# Design review: a minibinder against poxvirus Protein K3

A tyrosine on a loop marks one end of the site on Protein K3, from Chordopoxvirinae. Beside it lies a nonpolar stretch of helix, and beyond that are strands and a loop carrying both acidic and basic side chains. The binder is a 65-residue protein with three helices. All structures and outcomes described here are computed predictions, and none has been measured in an experiment.

Target sequence: MLAFCYSLPNAGDVIKGRVYEKDYALYIYLFDYPHFEAILAESVKMHMDRYVEYRDKLVGKTVKVKVIRVDYTKGYIDVNYKRMCRHQ

Starting binder: DEEIRALDEEVEKKFKALLARIEAEKKGSKENNRLIKAALDVIMAWRLANTPEEYRAVIEFLESV

This is the structural model for those sequences.
């Protein structure tokens, strides 16, 4: 693998991004991988009450997430939430 | 791949229609919640689709909502 060809994270990596909402699901703008669409995969399975609490807590925040799946053909990354990077 | 691209566009069209239905429903209603759940199921199935058959399954689901 050539160093200048790597722009993909690996499954298991912990990386940073900012949470946003689109189309009733939570996504992450990944700072180091801005061309990929990252989804908080766990948020899709939540009951609505838990989703609302999760969204209200996380949207707009910078977080660390764990990479679960990378689809380089479609440009998708699935992640799970790990922790908030900065605490007030 | 022209067939997958055409199917992807059809999914996008129908998904946007579903989003419009959600916006038209009373927030918090049983129908609104049902439609939101359907949209989330579509999002995940659509992201995983790689074959024409998988794309068609997403379209069939959207038509059943």
């Amino acid at each position: 693998m050539l160093a200048f060809c790597y722009s993909l994270p690996n499954a298991g990596d912990v990386i940073k991004g900012r949470v946003y909402e689109k189309d009733y699901a939570l996504y992450i703008y990944l700072f180091d991988y801005p061309h990929f669409e990252a989804i908080l995969a766990e948020s899709v399975k939540m009951h609505m009450d838990r989703y609302v609490e999760y969204r209200d807590k996380l949207v707009g925040k910078t977080v660390k997430v764990k990479v679960i799946r990378v689809d380089y053909t479609k440009g998708y990354i699935d992640v799970n939430y790990k922790r908030m990077c900065r605490h007030q | 791949d022209e067939e997958i691209r055409a199917l992807d566009e059809e999914v996008e069209k129908k998904f946007k229609a579903l989003l419009a239905r959600i916006e038209a429903e009373k927030k918090g209603s049983k129908e609104n919640n049902r439609l939101i759940k359907a949209a989330l199921d579509v999002i995940m199935a659509w992201r995983l689709a790689n074959t024409p058959e998988e794309y068609r399954a997403v379209i069939e689901f959207l038509e059943s909502v």

At the start, the binder's first helix lies against that tyrosine, target Tyr24, and its neighbour Asp23. The second helix runs from target Met48 and Val44 across to Glu37, Asp78 and Arg69, while the following loop and third helix meet target Lys74. Each candidate makes two swaps in the parent, the best design so far, and every swapped residue belongs to the binder.

1. The first candidate has phenylalanine in place of Leu19 and aspartate in place of Asn50. Leu19, on the first helix, rests against target Asp23 and Tyr24, while Asn50, in the loop, only grazes target Asp71 and Lys74. Bearing these swaps, the binder is predicted to bind less strongly, and the starting design remains the parent. Phe19 keeps both partners, but binder Phe15 loses target Asp23, and Asp50 makes no lasting contact. The larger ring may displace Phe15, or the new charge may be unwelcome near target Asp71.

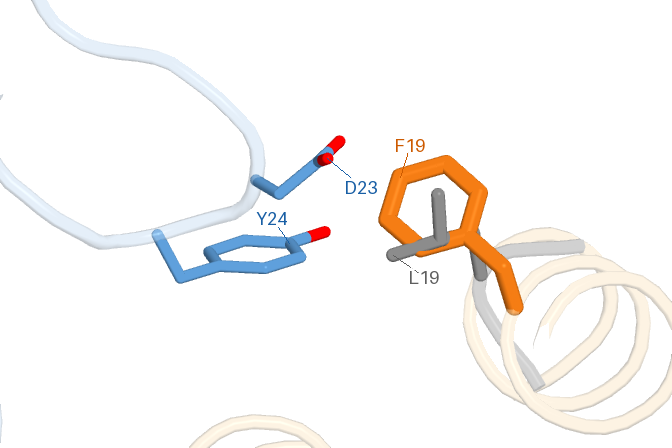
Phenylalanine in place of Leu19 beside target Asp23 and Tyr24, with the old side chain gray, the new one orange and the target's residues blue. Each close-up shows one of several predicted models, with close polar atoms joined by dashes; some don't hold up in repeat predictions, and the text doesn't count them.

2. Next come valine in place of Ile22 and arginine in place of Leu48. Ile22 touches target Tyr24 from the first helix, and Leu48, at the end of the second, leans on target Arg69. The pair appears to improve predicted binding, and both swaps pass into the new parent. Val22 still touches the tyrosine. Arg48 stays against Arg69 despite their like charges and adds a salt bridge to target Asp78. That bridge plausibly outweighs the repulsion, although the valine's share cannot be separated.

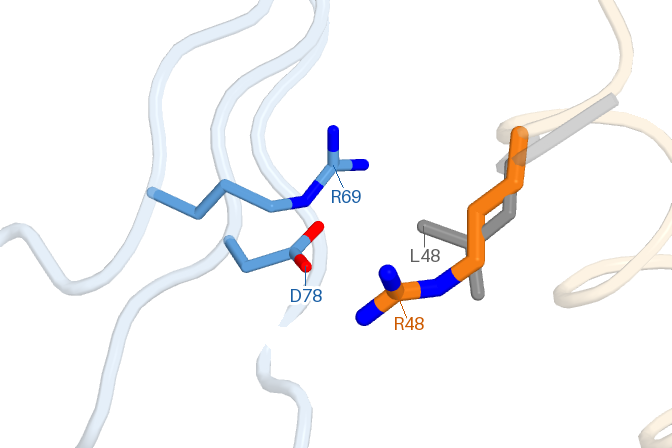
Arginine in place of Leu48, with target Arg69 and Asp78.

3. This candidate puts leucine in place of Phe15, which lies against target Asp23, and proline in place of Tyr55, which hydrogen-bonds to target Lys74 from the third helix. The expected effect on affinity is detrimental, so the parent stands. Neither new residue holds a contact. Binder Trp46 also loses its backbone hydrogen bond to Lys74, though binder Met44 gains target Ile39 and Ala41. Losing contacts at both ends of the site probably matters, and proline, lacking an amide hydrogen, may also unsettle its helix.

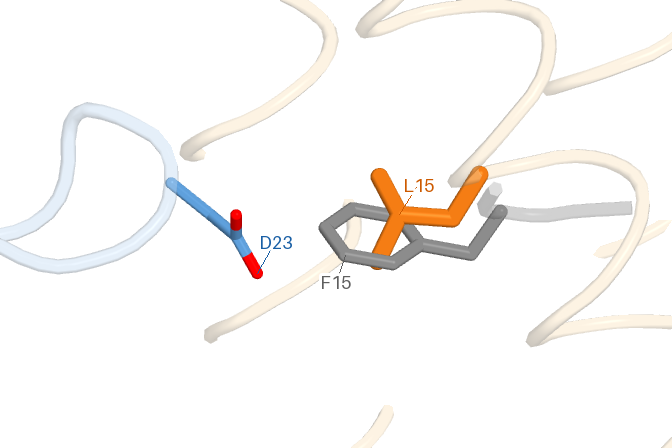
Leucine in place of Phe15, with target Asp23.

4. The second helix takes methionine in place of Ile36 and asparagine in place of Arg47. Ile36 sits against target Tyr24 and Met48. Arg47 has many target partners: it forms salt bridges with Glu37 and Asp78, hydrogen-bonds to the backbones of Glu37 and Ile77, lies along Ile39 and Tyr76, and makes a backbone hydrogen bond with Lys74. With these swaps, the binder is modelled as binding less strongly, and neither is kept. Asn47 retains only Tyr76. Met36 adds target Val52, and nearby binder residues gain nonpolar contacts, apparently too little to repay the lost polar network.

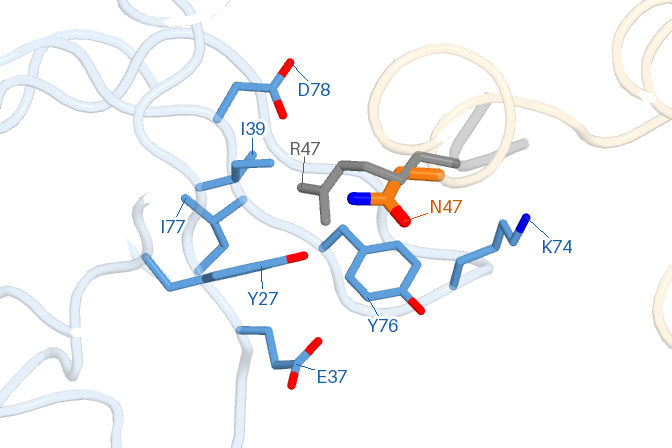
Asparagine in place of Arg47, among target residues including Glu37, Ile39, Tyr76 and Asp78.

5. Here the swaps are lysine in place of Leu40 and glycine in place of Arg47. Leu40 covers target Ala25 and Val44, and Arg47 bridges target Glu37 and Asp78. Together they appear to impair predicted binding severely, and both are dropped. The binder cannot be placed reliably on the target, so there are no new contacts to read. A charge on a nonpolar patch, the missing arginine and a helix loosened by glycine could each contribute.

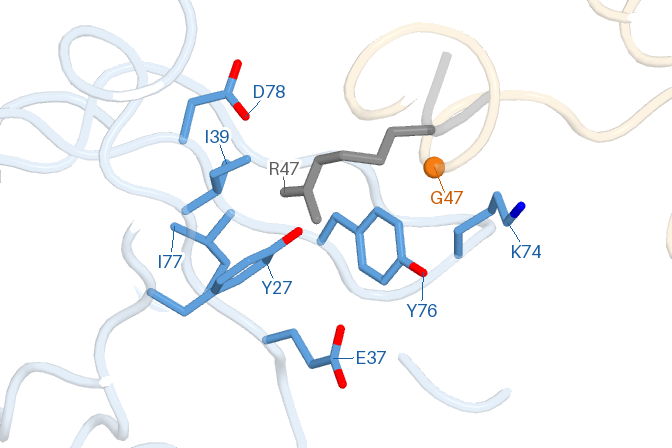
Glycine in place of Arg47, with target Glu37, Tyr76, Asp78 and their neighbours.

6. Serine in place of Leu19 is paired with tryptophan in place of Ile36. Both old residues flank target Tyr24, with Leu19 also reaching target Asp23 and Ile36 reaching target Met48. The computed effect on affinity is strongly detrimental, and the parent is unchanged. Ser19 hydrogen-bonds to the tyrosine and Trp36 adds target Tyr51, while binder Leu40 loses target Ala25. These contacts do not readily explain so large a loss. Medium-sized aliphatic side chains may simply fit around Tyr24 better than a small polar one and a bulky ring.

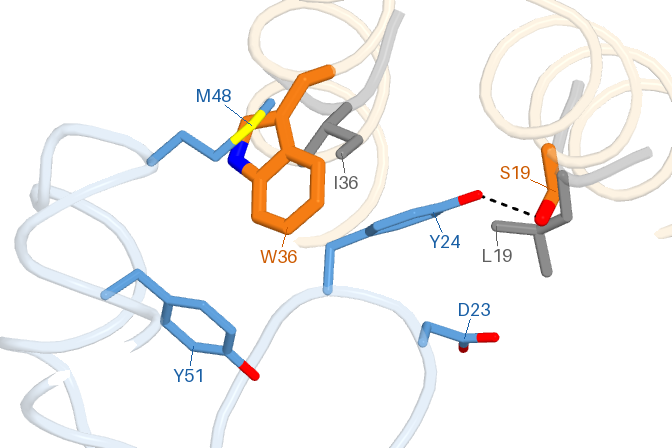
Tryptophan in place of Ile36 and serine in place of Leu19, with target Asp23, Tyr24, Met48 and Tyr51.

7. Two neighbours change, with tyrosine in place of Arg47 and lysine in place of Arg48. Both arginines pair with target Asp78, and Arg47 also pairs with target Glu37. Carrying these swaps, the binder is predicted to bind far less strongly, and the candidate is set aside. No dependable bound arrangement emerges. Lysine keeps a positive charge, but tyrosine offers neither arginine's charge nor its several hydrogen-bond donors, which makes position 47 the likelier cause.

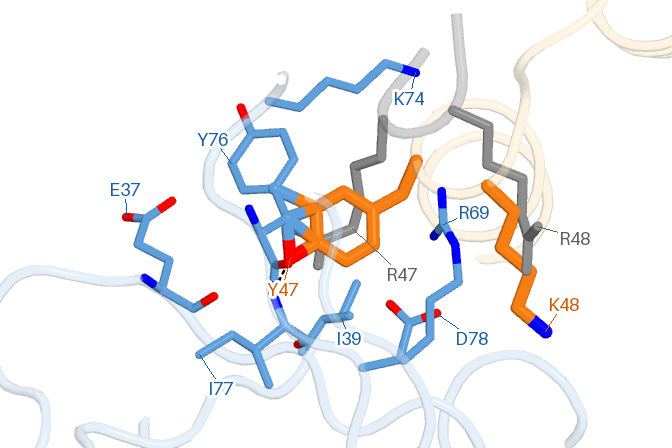
Tyrosine in place of Arg47 and lysine in place of Arg48, with target residues including Glu37, Arg69 and Asp78.

8. This candidate has leucine in place of Arg48 and aspartate in place of Asn50. Arg48 lies against target Arg69 and bridges to Asp78, while Asn50 brushes target Asp71 and Lys74. The swaps appear to impair modelled binding and are not carried forward. Leu48 touches Arg69 alone, and Asp50 has no stable partner. The result fits a useful role for the Asp78 bridge, but Asp50 also features in candidate 1 and may bear part of the cost.

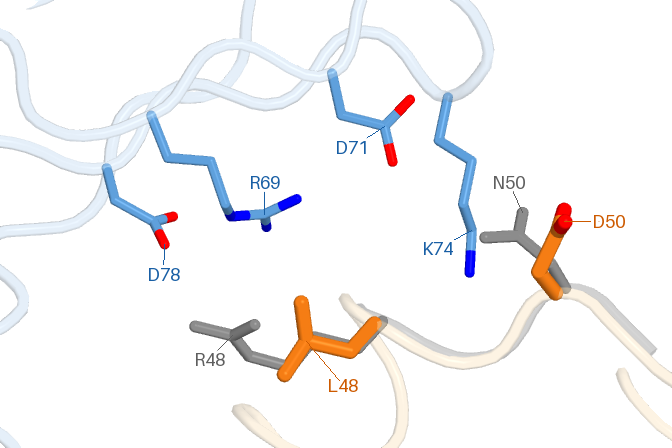
Leucine in place of Arg48 and aspartate in place of Asn50, with target Arg69, Asp71, Lys74 and Asp78.

9. Leucine in place of Val22 comes with methionine in place of Arg47. Val22 touches target Tyr24, and Arg47 runs past target Ile39 and Tyr76 to the two acids. The predicted effect on affinity is strongly detrimental, so the parent stays. Leu22 keeps the tyrosine, and Met47 keeps Ile39 and Tyr76 but makes none of the polar bonds. Methionine mimics arginine's nonpolar stem, which suggests that the stem is not enough without the charged tip.

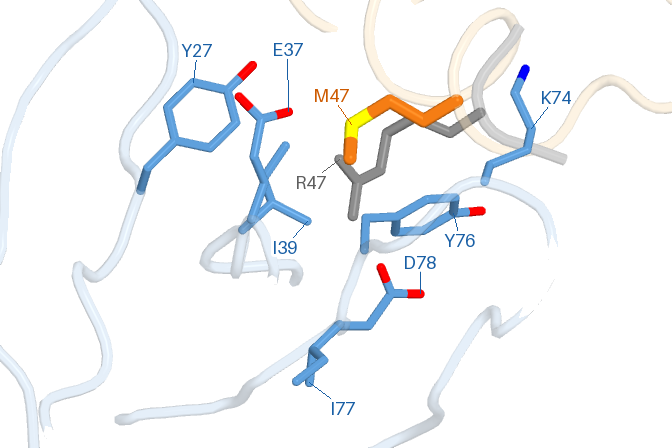
Methionine in place of Arg47, with target residues including Glu37, Ile39, Tyr76 and Asp78.

10. Two acids enter, glutamate in place of Arg47 and aspartate in place of Asn50. Arg47 pairs with target Glu37 and Asp78, and Asn50 sits at the fringe of target Asp71 and Lys74. Bearing both, the binder is expected to bind much less strongly, and neither is retained. Its position on the target is too uncertain to assign contacts. Repulsion is a reasonable inference, since glutamate would bring a negative charge up to two target carboxylates.

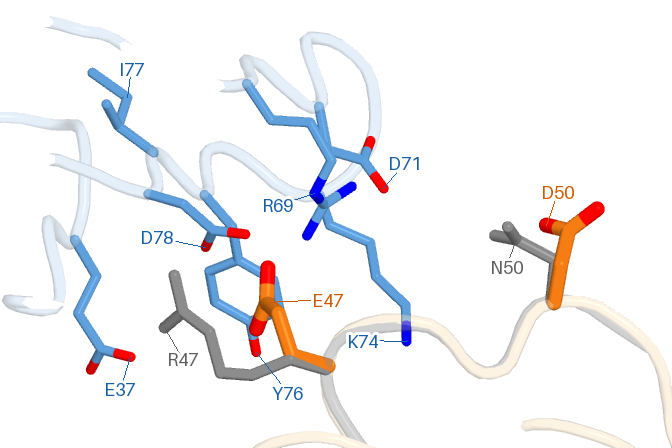
Glutamate in place of Arg47 and aspartate in place of Asn50, overlaid on the parent's pose near target Glu37, Asp71, Lys74 and Asp78.

11. The swaps are aspartate in place of Glu23 and arginine in place of Trp46. Glu23 hydrogen-bonds to target Tyr24 from the first helix, and Trp46, on the second, makes a backbone hydrogen bond with target Lys74. They appear to improve computed binding, and this candidate becomes the parent. The binder's new Asp23 keeps the bond to Tyr24, while Arg46 only skims Lys74. Elsewhere, binder Lys37 gains a hydrogen bond to the backbone of target Val44, binder Leu40 reaches target Tyr51, and binder Met44 reaches target Ile39. Binder Arg48 eases off target Arg69. The second helix may be seated better, though neither swap can be credited alone.

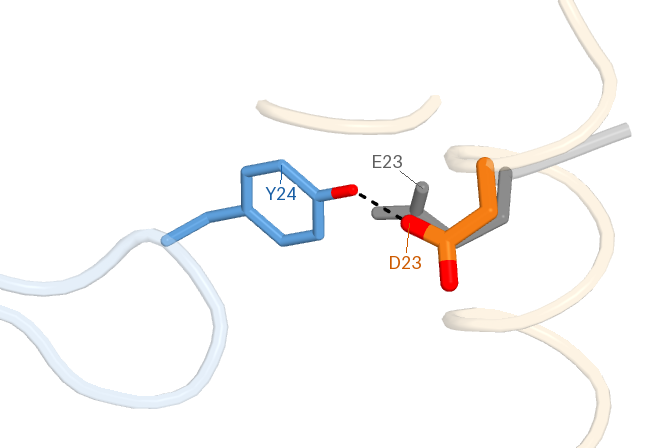
Aspartate in place of Glu23, with target Tyr24.

12. Phenylalanine in place of binder Asp23 is combined with lysine in place of Tyr55. The old residues hydrogen-bond to target Tyr24 and Lys74 respectively. The modelled effect on affinity is strongly detrimental, and both swaps are discarded. Phe23 hardly meets the tyrosine, and Lys55 sets a positive charge beside Lys74. Two lost hydrogen bonds and the added repulsion probably outweigh a new bond from binder Asn50 to that lysine.

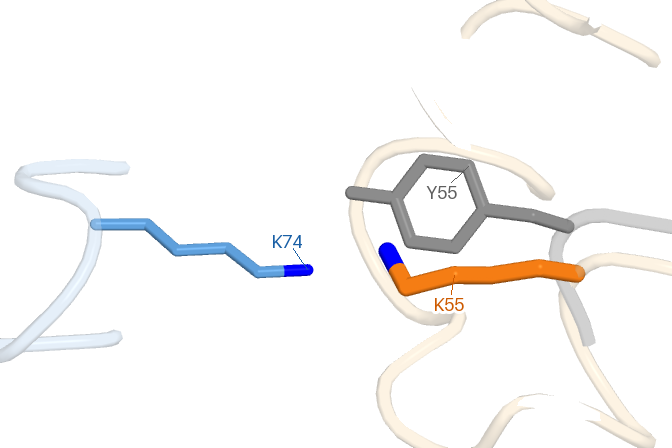
Lysine in place of Tyr55, with target Lys74.

13. This candidate has glutamate in place of binder Asp23, the partner of target Tyr24, and asparagine in place of Arg48, the partner of target Asp78. So changed, the binder is predicted to bind less strongly, and the parent holds. Glu23 preserves its hydrogen bond. Asn48 bonds to target Arg69 but misses Asp78, and binder Leu40 loses target Tyr51. Reaching Asp78 seems to be worth more than relieving the like-charge contact at position 48.

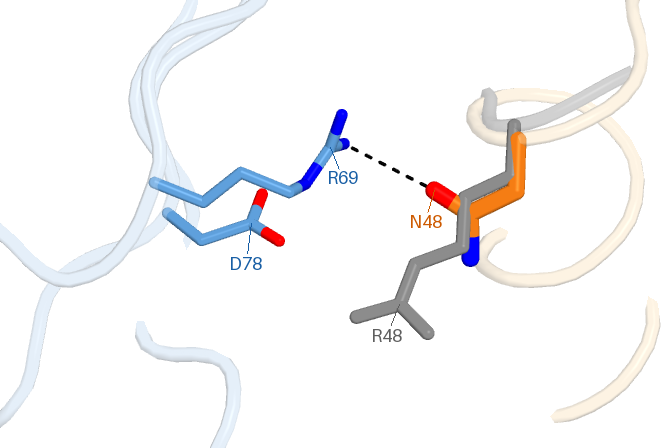
Asparagine in place of Arg48, with target Arg69 and Asp78.

14. Tyrosine in place of Val22 accompanies histidine in place of Arg48. Val22 rests on target Tyr24, and Arg48 bridges to target Asp78 close to Arg69. The pair appears to have little or no effect on predicted binding, so the parent is kept. Tyr22 stays on the target tyrosine, and His48 lies against Arg69 and hydrogen-bonds to both it and Asp78. Unless the swaps offset each other, position 22 tolerates a ring, and a hydrogen bond to Asp78 can stand in for the salt bridge.

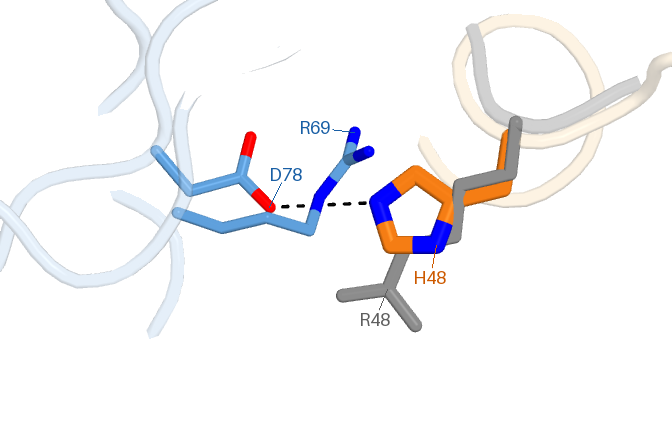
Histidine in place of Arg48, with target Arg69 and Asp78.

15. Glutamate in place of binder Asp23 returns, now with alanine in place of Glu53. The aspartate bonds to target Tyr24, while Glu53, on the third helix, has no regular target contact. Essentially no effect on affinity is expected, and the parent remains. Glu23 keeps the bond, Ala53 stays clear of the target, and binder Leu40 again loses target Tyr51. Either acid seems to serve at position 23. That points tentatively to Arg46 for the gain in candidate 11, and to Asn48 for the loss in candidate 13.

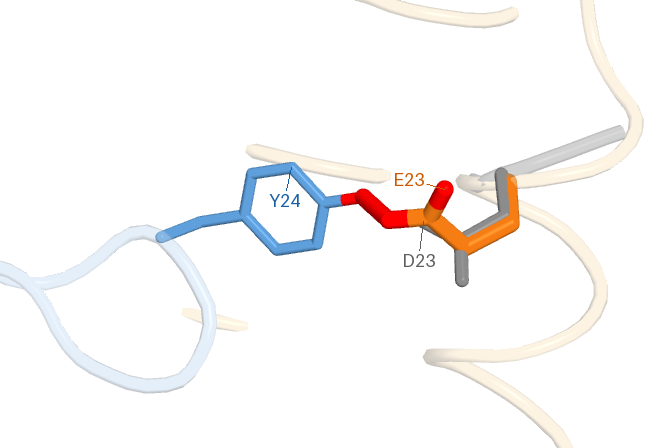
Glutamate in place of binder Asp23, with target Tyr24.

16. The second helix receives valine in place of Asp41 and phenylalanine in place of Arg47. Asp41 lightly touches target Val44, and Arg47 ties together target Glu37, Ile77 and Asp78. With these swaps, the binder is computed to bind far less strongly, and neither goes forward. Val41 remains marginal. Phe47 lies against target Glu37, Ala38, Ile39, Tyr76 and Ile77 and keeps the backbone bond with Lys74. The ring fills the space, but probably leaves the target's acids and backbone carbonyls short of partners.

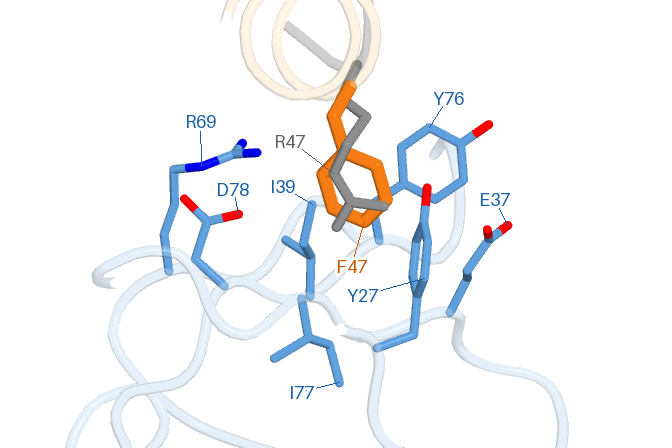
Phenylalanine in place of Arg47, with target residues including Glu37, Ile39, Tyr76, Ile77 and Asp78.

17. This candidate puts alanine in place of both binder Asp23 and Arg47. The first bonds to target Tyr24, and the second to target Glu37, Ile77 and Asp78. The swaps appear to impair modelled binding, and the parent is retained. Ala23 scarcely reaches the tyrosine, while Ala47 keeps only target Tyr76 and the backbone bond with Lys74. The missing polar bonds are the likely cost. The contacts do not explain why this loss, like the one with asparagine, is milder than those with other residues at position 47.

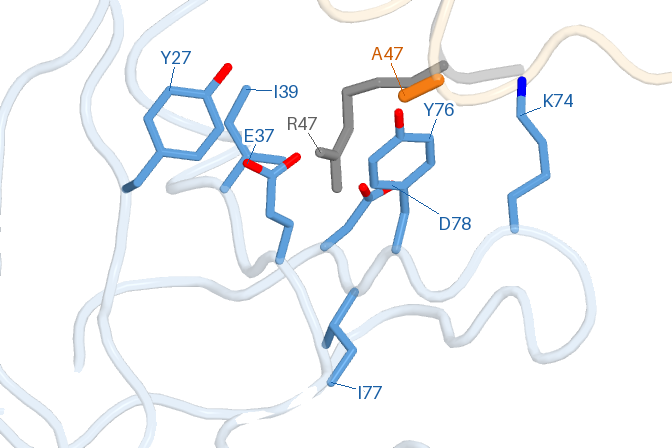
Alanine in place of Arg47, with target residues including Glu37, Lys74, Tyr76 and Asp78.

18. Tyrosine in place of Phe15 is paired with leucine in place of Asn33. Phe15 lies against target Asp23, and Asn33, on the second helix, against target Met48. No appreciable effect on affinity is predicted, and the parent stays. Tyr15 keeps its contact and adds a hydrogen bond to that aspartate, while Leu33 still meets Met48. The added bond may do little more than replace one to water.

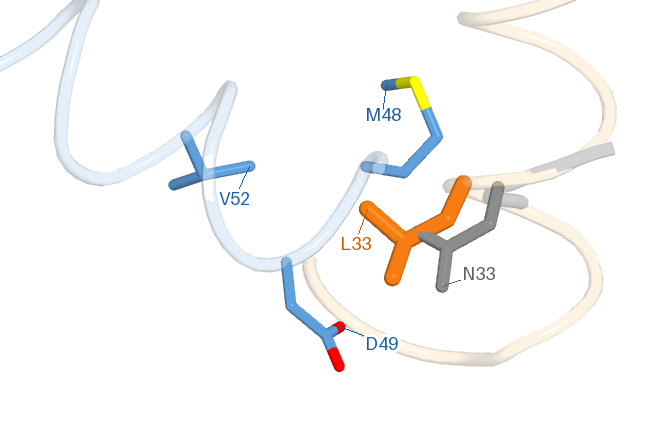
Leucine in place of Asn33, with target Met48, Asp49 and Val52.

The best design overall is candidate 11, which carries Val22, Asp23, Arg46 and Arg48. It is predicted to bind far better than the starting design, and its interface is modelled with confidence.

Final binder: DEEIRALDEEVEKKFKALLARVDAEKKGSKENNRLIKAALDVIMARRRANTPEEYRAVIEFLESV

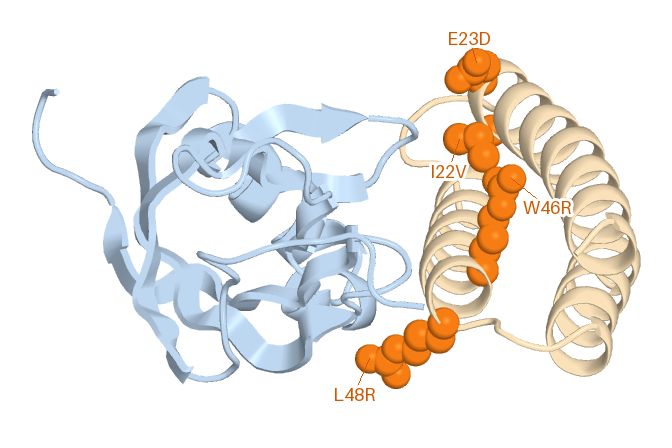
The whole final complex, with the target pale blue, the binder pale orange and the side chains that differ from the start as orange spheres.

Above all, the predictions favor arginine at binder position 47, where its stem lies on target Ile39 and Tyr76 and its tip meets Glu37, Asp78 and the nearby backbone. Every candidate that replaces it fares worse, although each also carries a second swap. At position 48 they favor a side chain that reaches target Asp78, such as arginine or histidine. Arginine at 46 belongs to the best design despite little direct contact.

Around target Tyr24 and the adjoining helix, the favored binder keeps aliphatic side chains at Leu19, Ile36 and Leu40, with Met44 extending the nonpolar face. It has an aromatic ring at 15, either acid at 23, and Tyr55 to hydrogen-bond with target Lys74. Binder positions 22, 33 and 53 look more tolerant.

With the caution that paired swaps require, the predictions argue against aspartate at 50, lysine at 40 or 55, proline at 55, and large changes of size at 19 and 36. They give no support to trading the polar bonds of Arg47 for more nonpolar contact.